# Mutating a minibinder against a DeoR/GlpR regulator

The target was a bacterial DeoR/GlpR transcriptional regulator.

Target sequence: MSFAPEVTTIVVGGILRRRTSSLVDMLSPDMLRRLHIDVAFLSCRGFTFANGMMESDLREAQLKRAMAMAAQRTVALIDTSKFGQPYTASSLLPEEVDELITGDELAPDARAQLQELGIETEYV

Starting binder: MEVEFKAPNGARIRITAPEGKRSLLLVSMLRAAKEYVEERGLSPVAFSVSDDDDGIDVTALAAR

This is the structural model for those sequences.
């Protein structure tokens, strides 16, 4: 054992604000065209069944859309508290989301709507 | 509860949550995403995690 690897620890939901990024800050449409991306995992600020994944910042919505369009599949990571929360800009419409991961506490009405839309969903 | 994965530059990143239902849900969703990537033989090529005034936001891109 000749060394100990560095570990960066991120504590989410605490009082300290943190941002950790590996290459995402350098992503542009030109850079995305040069990458072969199999899967994009995207969160959002809110999600509605009318408008899909939504962001409060137009530039953020455009970047997330560009990532999704560059990937073969998009998997949405959506906290249950985000359902029913509209924001300024849509990054992806509901029909543009291939798969979704959310909490197992999601209300039955929302679960039924995800099933009706045909979105492959994992409840955790 | 925690999840750990390797960034594209080889660094190890550990994401943990204090007790609290919302923070645990995020970590659980990231564990599922990690399993998704591993089951398909993919590797992360970019990711971002932020926890700011606008809440928690995650982006990850994976490729063969």
């Amino acid at each position: 054992m000749s060394f100990a690897p560095e570990v960066t620890t991120i504590v989410v939901g605490g009082i300290l604000r943190r941002r950790t990024s590996s290459l995402v800050d350098m992503l542009s449409p030109d850079m995305l065209r040069r990458l072969h991306i199999d899967v994009a995992f995207l969160s959002c600020r809110g999600f509605t069944f009318a408008n899909g994944m939504m962001e409060s910042d137009l530039r953020e919505a455009q970047l997330k859309r560009a990532m999704a369009m560059a990937a073969q599949r998009t998997v949405a990571l959506i906290d249950t508290s985000k359902f029913g929360q509209p924001y300024t800009a849509s990054s992806l419409l509901p029909e543009e989301v291939d798969e979704l991961i959310t909490g197992d506490e999601l209300a039955p009405d929302a679960r039924a709507q995800l099933q009706e839309l045909g979105i492959e969903t994992e409840y955790v | 509860m925690e999840v750990e994965f390797k960034a594209p530059n080889g660094a190890r990143i550990r994401i943990t949550a204090p007790e609290g239902k919302r923070s645990l849900l995020l970590v659980s969703m990231l564990r599922a995403a990690k399993e998704y990537v591993e089951e398909r033989g993919l590797s992360p090529v970019a990711f971002s995690v932020s926890d700011d005034d606008d809440g928690i936001d995650v982006t990850a891109l994976a490729a063969r």

Every structure here, and every gain, loss or draw, was computed rather than measured.

## S50W and G55E

As long as S50W and G55E were included, the binder was predicted to fall far behind the starting design, our current lead. Binder S50, in the third strand, had rested against the target's R19. Tryptophan instead reached target G13, R17, S43 and E60, while the loop glutamate, E55, formed a salt bridge with target R19. Those contacts belonged to a different pose, suggesting that the original arrangement could not accommodate the added bulk.

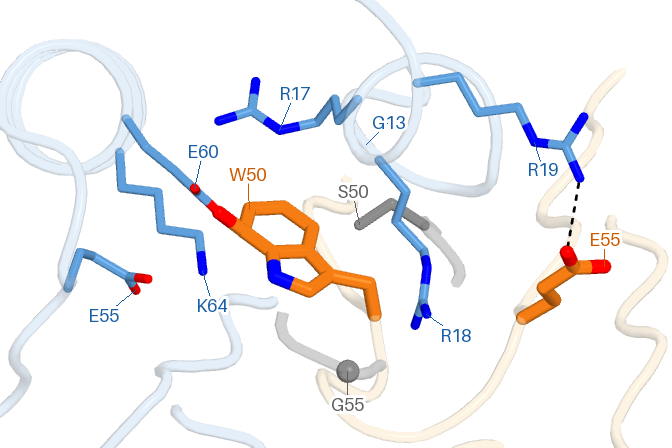
S50W and G55E near target R17, R19 and E60, with the old binder laid onto the new pose, old side chains gray, new ones orange and target residues blue. Here and below, any dashes link polar atoms that lie close in one sampled model; some don't hold up in repeat predictions, and the text doesn't count them.

## L26F and A33M

When L26F and A33M were introduced into the helix, the computed verdict was no real change. Phenylalanine firmed up a glancing contact with the target's V12, and methionine lay against target F41, as alanine had. Larger nonpolar side chains apparently fitted without adding much, and we kept the current lead.

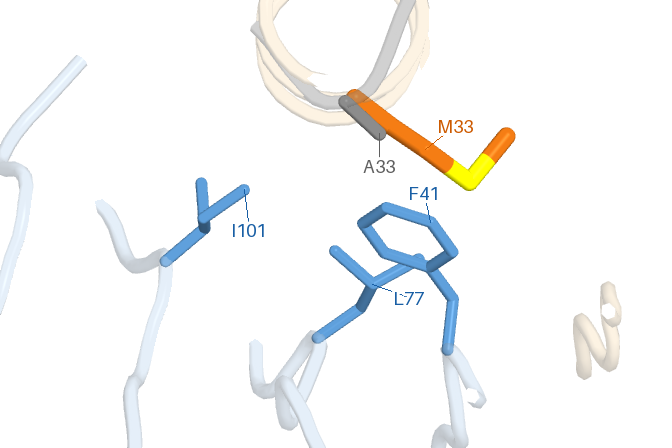
A33M beside target F41, L77 and I101.

## V49N and D54Y

Consider V49N with D54Y, which greatly worsened predicted binding. Binder V49 had packed against the target's I10 and paired its backbone with target T20. Asparagine kept neither contact, the loop tyrosine lost aspartate's backbone hydrogen bond to target R45, and the binder docked differently. A polar group may have suited the I10 surface poorly, though either mutation could have contributed.

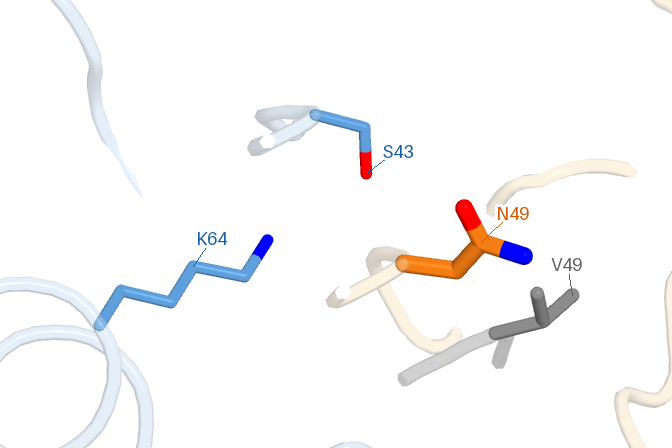
V49N near target S43 and K64, with the old binder laid onto the new pose.

## V27I, M29Y and F47M

With V27I, M29Y and F47M introduced, modelled affinity held about steady, so the current lead stayed. In the helix, tyrosine gave up methionine's contacts with target I78 and I101, but reached target V124 and hydrogen-bonded to the backbone of target G103. Neighboring binder residues L25 and S28 lost their packing, so gains and losses may have cancelled. Binder position 27 remained off the interface, and M47 preserved the backbone pairing with target S22.

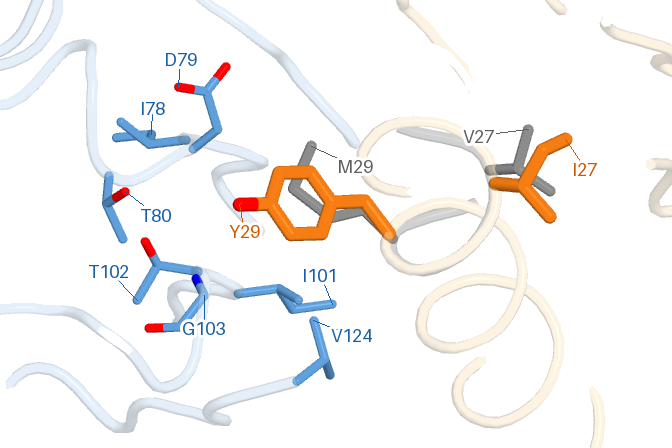
M29Y and V27I, with target I78, I101, G103 and V124.

## R22L and L30M

As long as the helix carried R22L and L30M, the binder was expected to underperform the current lead. Binder R22 had made a salt bridge with the target's D79 and a hydrogen bond to target S81, despite the like charge of target K82 nearby. Leucine could make neither. Binder position 30 had hardly any contact to lose, making the arginine the likelier explanation.

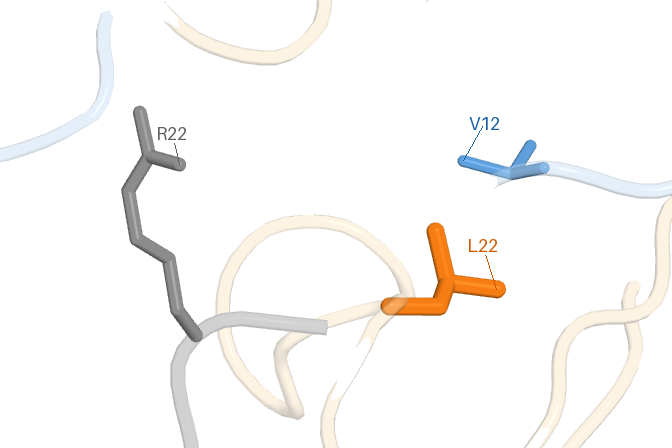
R22L and target V12, with the old binder laid onto the new pose.

## A11G, R12L and F47L

When A11G, R12L and F47L went in, the prediction was essentially a draw, and they were not kept. In the second strand, leucine preserved binder R12's backbone bonds to target E6 and T8 and its packing on target V7, so the charge seemed dispensable. Glycine skimmed target E6, as alanine had. Binder L47 lost the pairing with target S22, at no evident net cost.

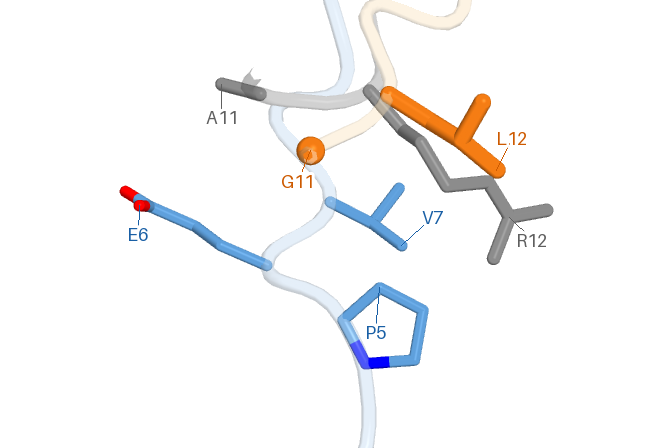
R12L and A11G beside target P5, E6 and V7.

## R14V, P18M and V58M

Next consider R14V, P18M and V58M, which lowered predicted binding. Valine kept the backbone bonds to target T8 and I10 but lost arginine's contact with target V7. In the loop, M18 moved from target G13 to V11, V12 and G14. In the fourth strand, M58 met target I10 and lost the hydrogen bonds to target S43. The pose shifted, perhaps because that strand had lost an anchor.

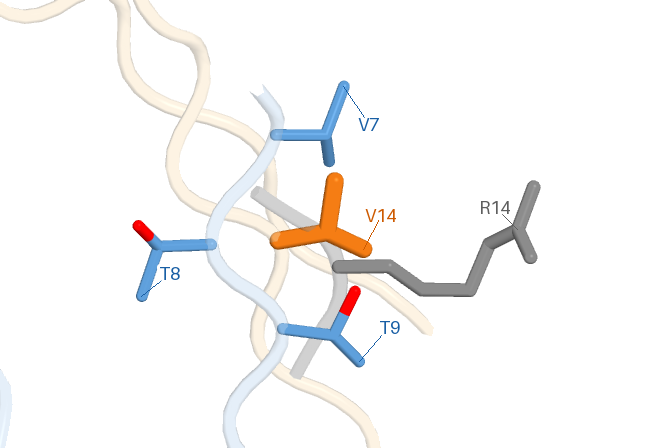
R14V beside target V7, T8 and T9.

## R14K and A32G

With R14K and A32G in place, computed affinity fell. Lysine retained the charge and backbone pairing, but not the packing on target V7. Glycine removed the methyl group that had rested on target I101, and may also have loosened the binder's helix. We could not separate these effects.

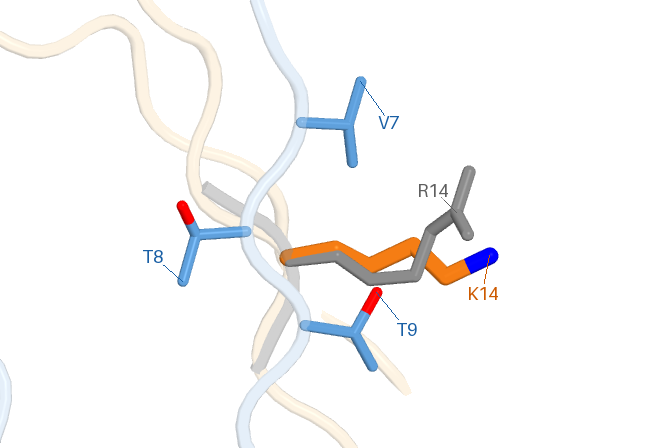
R14K alongside target V7, T8 and T9.

## R12K, S23R and L25F

As long as R12K, S23R and L25F were present, the binder was predicted to trail the current lead. Lysine still touched target V7 but lost the backbone bonds to target E6 and T8. In the helix, arginine traded serine's hydrogen bond to the target's V12 backbone for packing, while phenylalanine added target E105 to leucine's contacts. The extra surface apparently did not repay the lost hydrogen bonds.

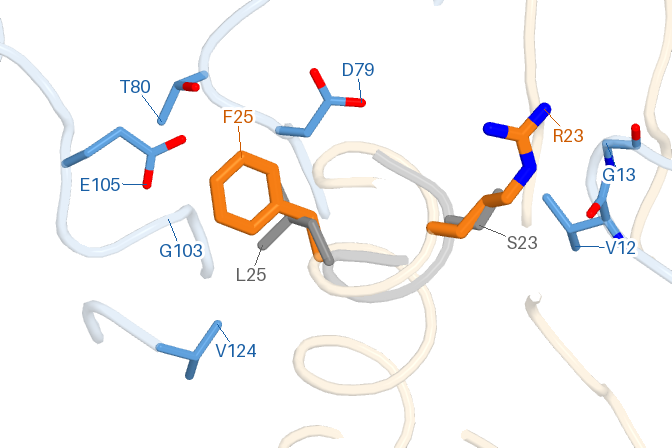
L25F and S23R near target V12, G13, D79, G103 and E105.

## T16V, V45I and A60I

When T16V, V45I and A60I were introduced, the computed verdict was improvement, and this design became the current lead. Binder V16 still paired with target I10 and V12, I60 still paired with and packed against target F41, and I45 remained peripheral. Such similar contacts did not explain the gain. All three new residues were nonpolar and beta-branched, which might have steadied the strands or filled space more snugly.

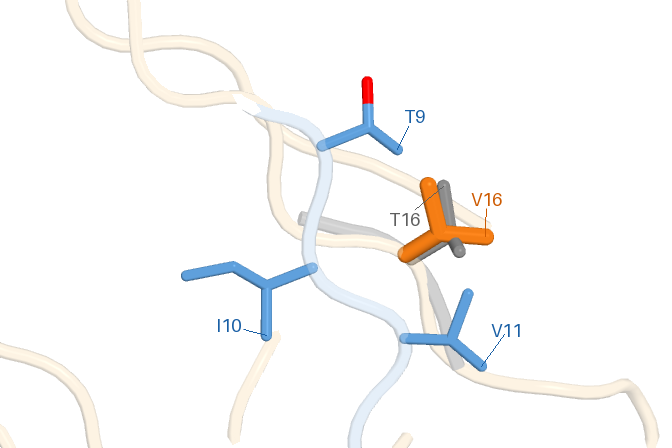
T16V beside target T9, I10 and V11.

## A33E and S50A

Now consider A33E with S50A, which sharply reduced predicted binding. Binder position 33 still touched the target's F41, and position 50 still touched target R19. The contacts had not changed, but the chemistry had: a carboxylate now lay against an aromatic ring. The cost of burying that charge was a plausible cause, although S50A was not tested alone.

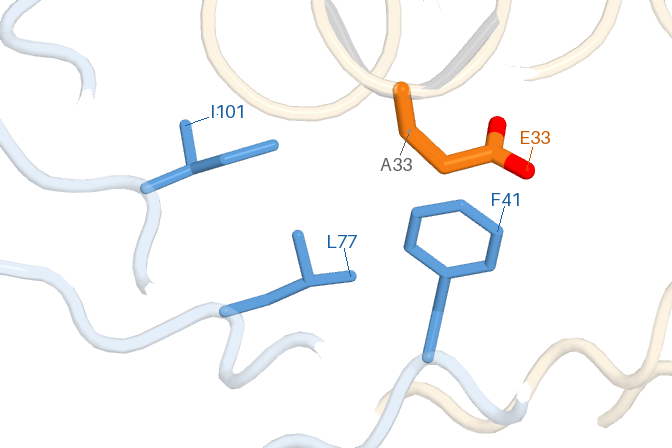
A33E facing target F41, L77 and I101.

## A33L and G55S

With A33L and G55S introduced, modelled affinity dropped. Leucine added target L77 to the F41 contact, and the loop serine only brushed the target. Elsewhere, binder I15 left target V12, and binder D51 lost a salt bridge with target R17. Methionine had been tolerated at position 33, so size alone seemed an unlikely cause. Leucine's branching, or losing a flexible glycine, may have mattered.

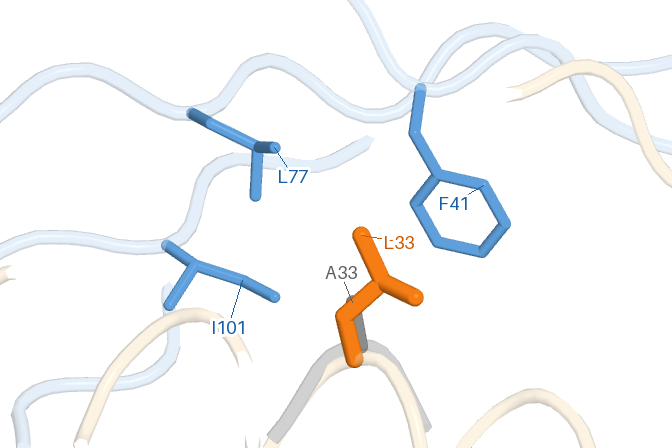
A33L against target F41, L77 and I101.

## I13Q, I60Q and A63V

As long as it carried I13Q, I60Q and A63V, the binder was expected to lag far behind the current lead. Binder Q13 gained a hydrogen bond to target T20, and V63 stayed at the fringe. Binder Q60 kept its contacts with target F41 but brought a polar amide to that ring, while neighboring binder T59 left target L42. Replacing two strand isoleucines with glutamine probably weakened nonpolar packing.

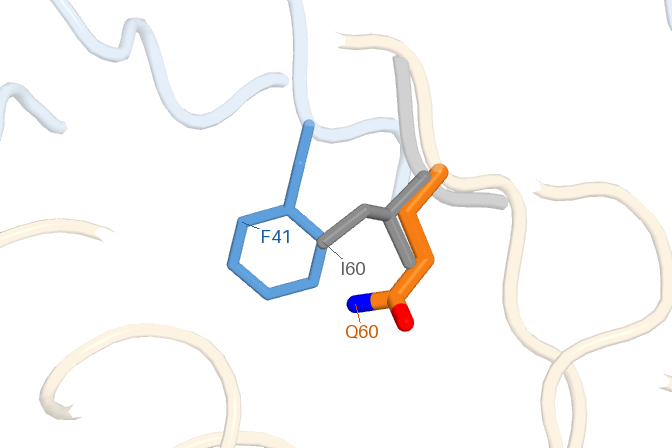
I60Q beside target F41.

## R14S, A32Y and F47Q

When R14S, A32Y and F47Q were introduced, the predicted verdict was impairment. Serine kept the backbone pairing but lost arginine's packing, which in the current lead was against target T9. Glutamine lost the pairing with target S22. Tyrosine extended beyond target I101 to touch E122 and hydrogen-bond with E99, but binder Y36 left target V75, hinting at crowding along the helix.

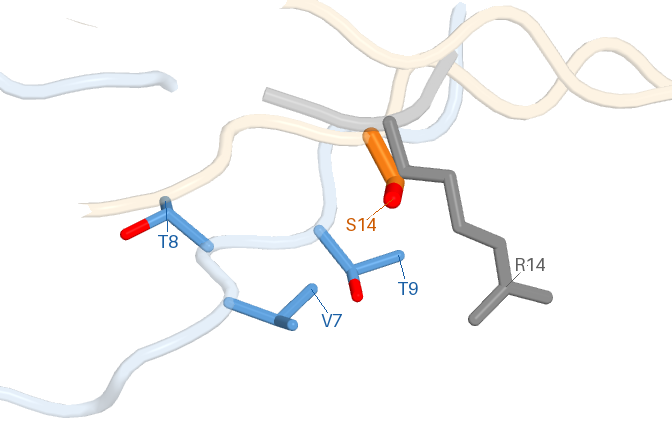
R14S next to target V7, T8 and T9.

## I13K and V49N

Consider I13K with V49N, which weakened computed binding. Lysine packed against target T8, where isoleucine had made only slight contact. Asparagine stayed on target I10 but lost the backbone pairing with target T20, and binder F47, S50 and D51 lost contacts too. The third strand seemed to be peeling away, consistent with the earlier V49N round.

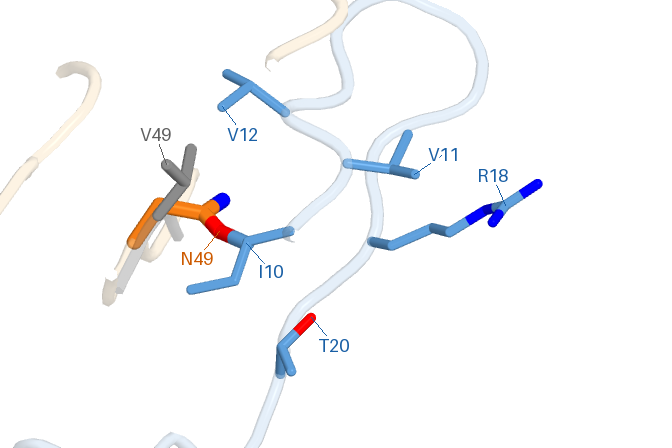
V49N among target I10, V12, R18 and T20.

## V49I and S50V

With V49I and S50V introduced, predicted affinity rose, and both mutations were carried forward. Isoleucine kept the packing on target I10 and the pairing with target T20, while valine stayed against target R19. A few contacts elsewhere disappeared, so the contacts alone did not explain the gain. A fuller fit at position 49, or valine's preference for strands, could have helped.

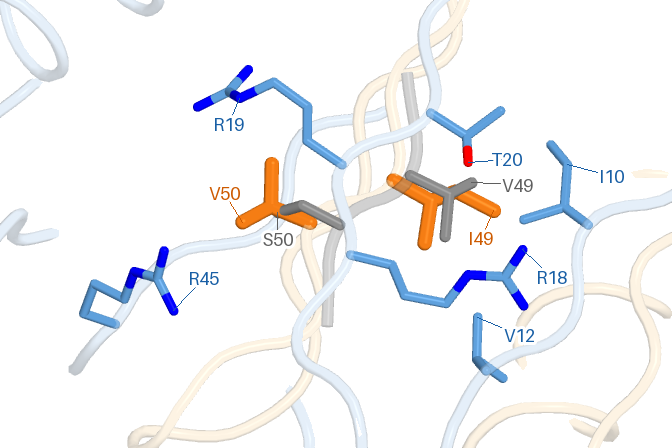
V49I and S50V near target I10, R19 and T20.

## What this target wants

The best design combined T16V, V45I, V49I, S50V and A60I, and was predicted to bind far better than the start, with a confidently modelled interface.

Final binder: MEVEFKAPNGARIRIVAPEGKRSLLLVSMLRAAKEYVEERGLSPIAFSIVDDDDGIDVTILAAR

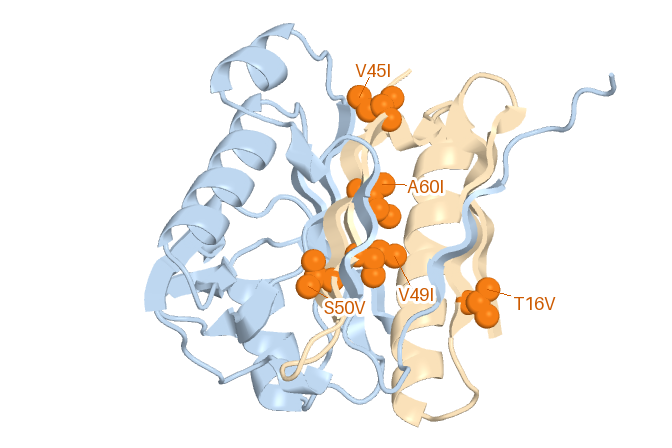
The whole final complex, with the target pale blue, the binder pale orange and side chains that differ from the start as orange spheres.

The predictions favored a binder that paired backbones with three stretches of the target: binder 12–16 with target E6–V12, binder 47–51 with target R18–S22, and binder 58–62 with target D38–S43. They favored beta-branched, nonpolar residues at binder 16, 45, 49, 50 and 60, although these improved the design only in groups.

They also favored nonpolar cover for the target's F41 and I101, supplied by binder M29, A32, A33, Y36, V37 and I60. Keeping binder R14 and R22 looked prudent, since every variant replacing either fared worse, though R22's salt bridge was absent from the final model. Binder positions 12 and 47 tolerated leucine.

The changes to avoid, each inferred from combined mutations, were charged or polar side chains against target F41, asparagine against target I10, polar replacements for binder I13, and added bulk that disturbed the pose, as tryptophan at binder 50 may have done.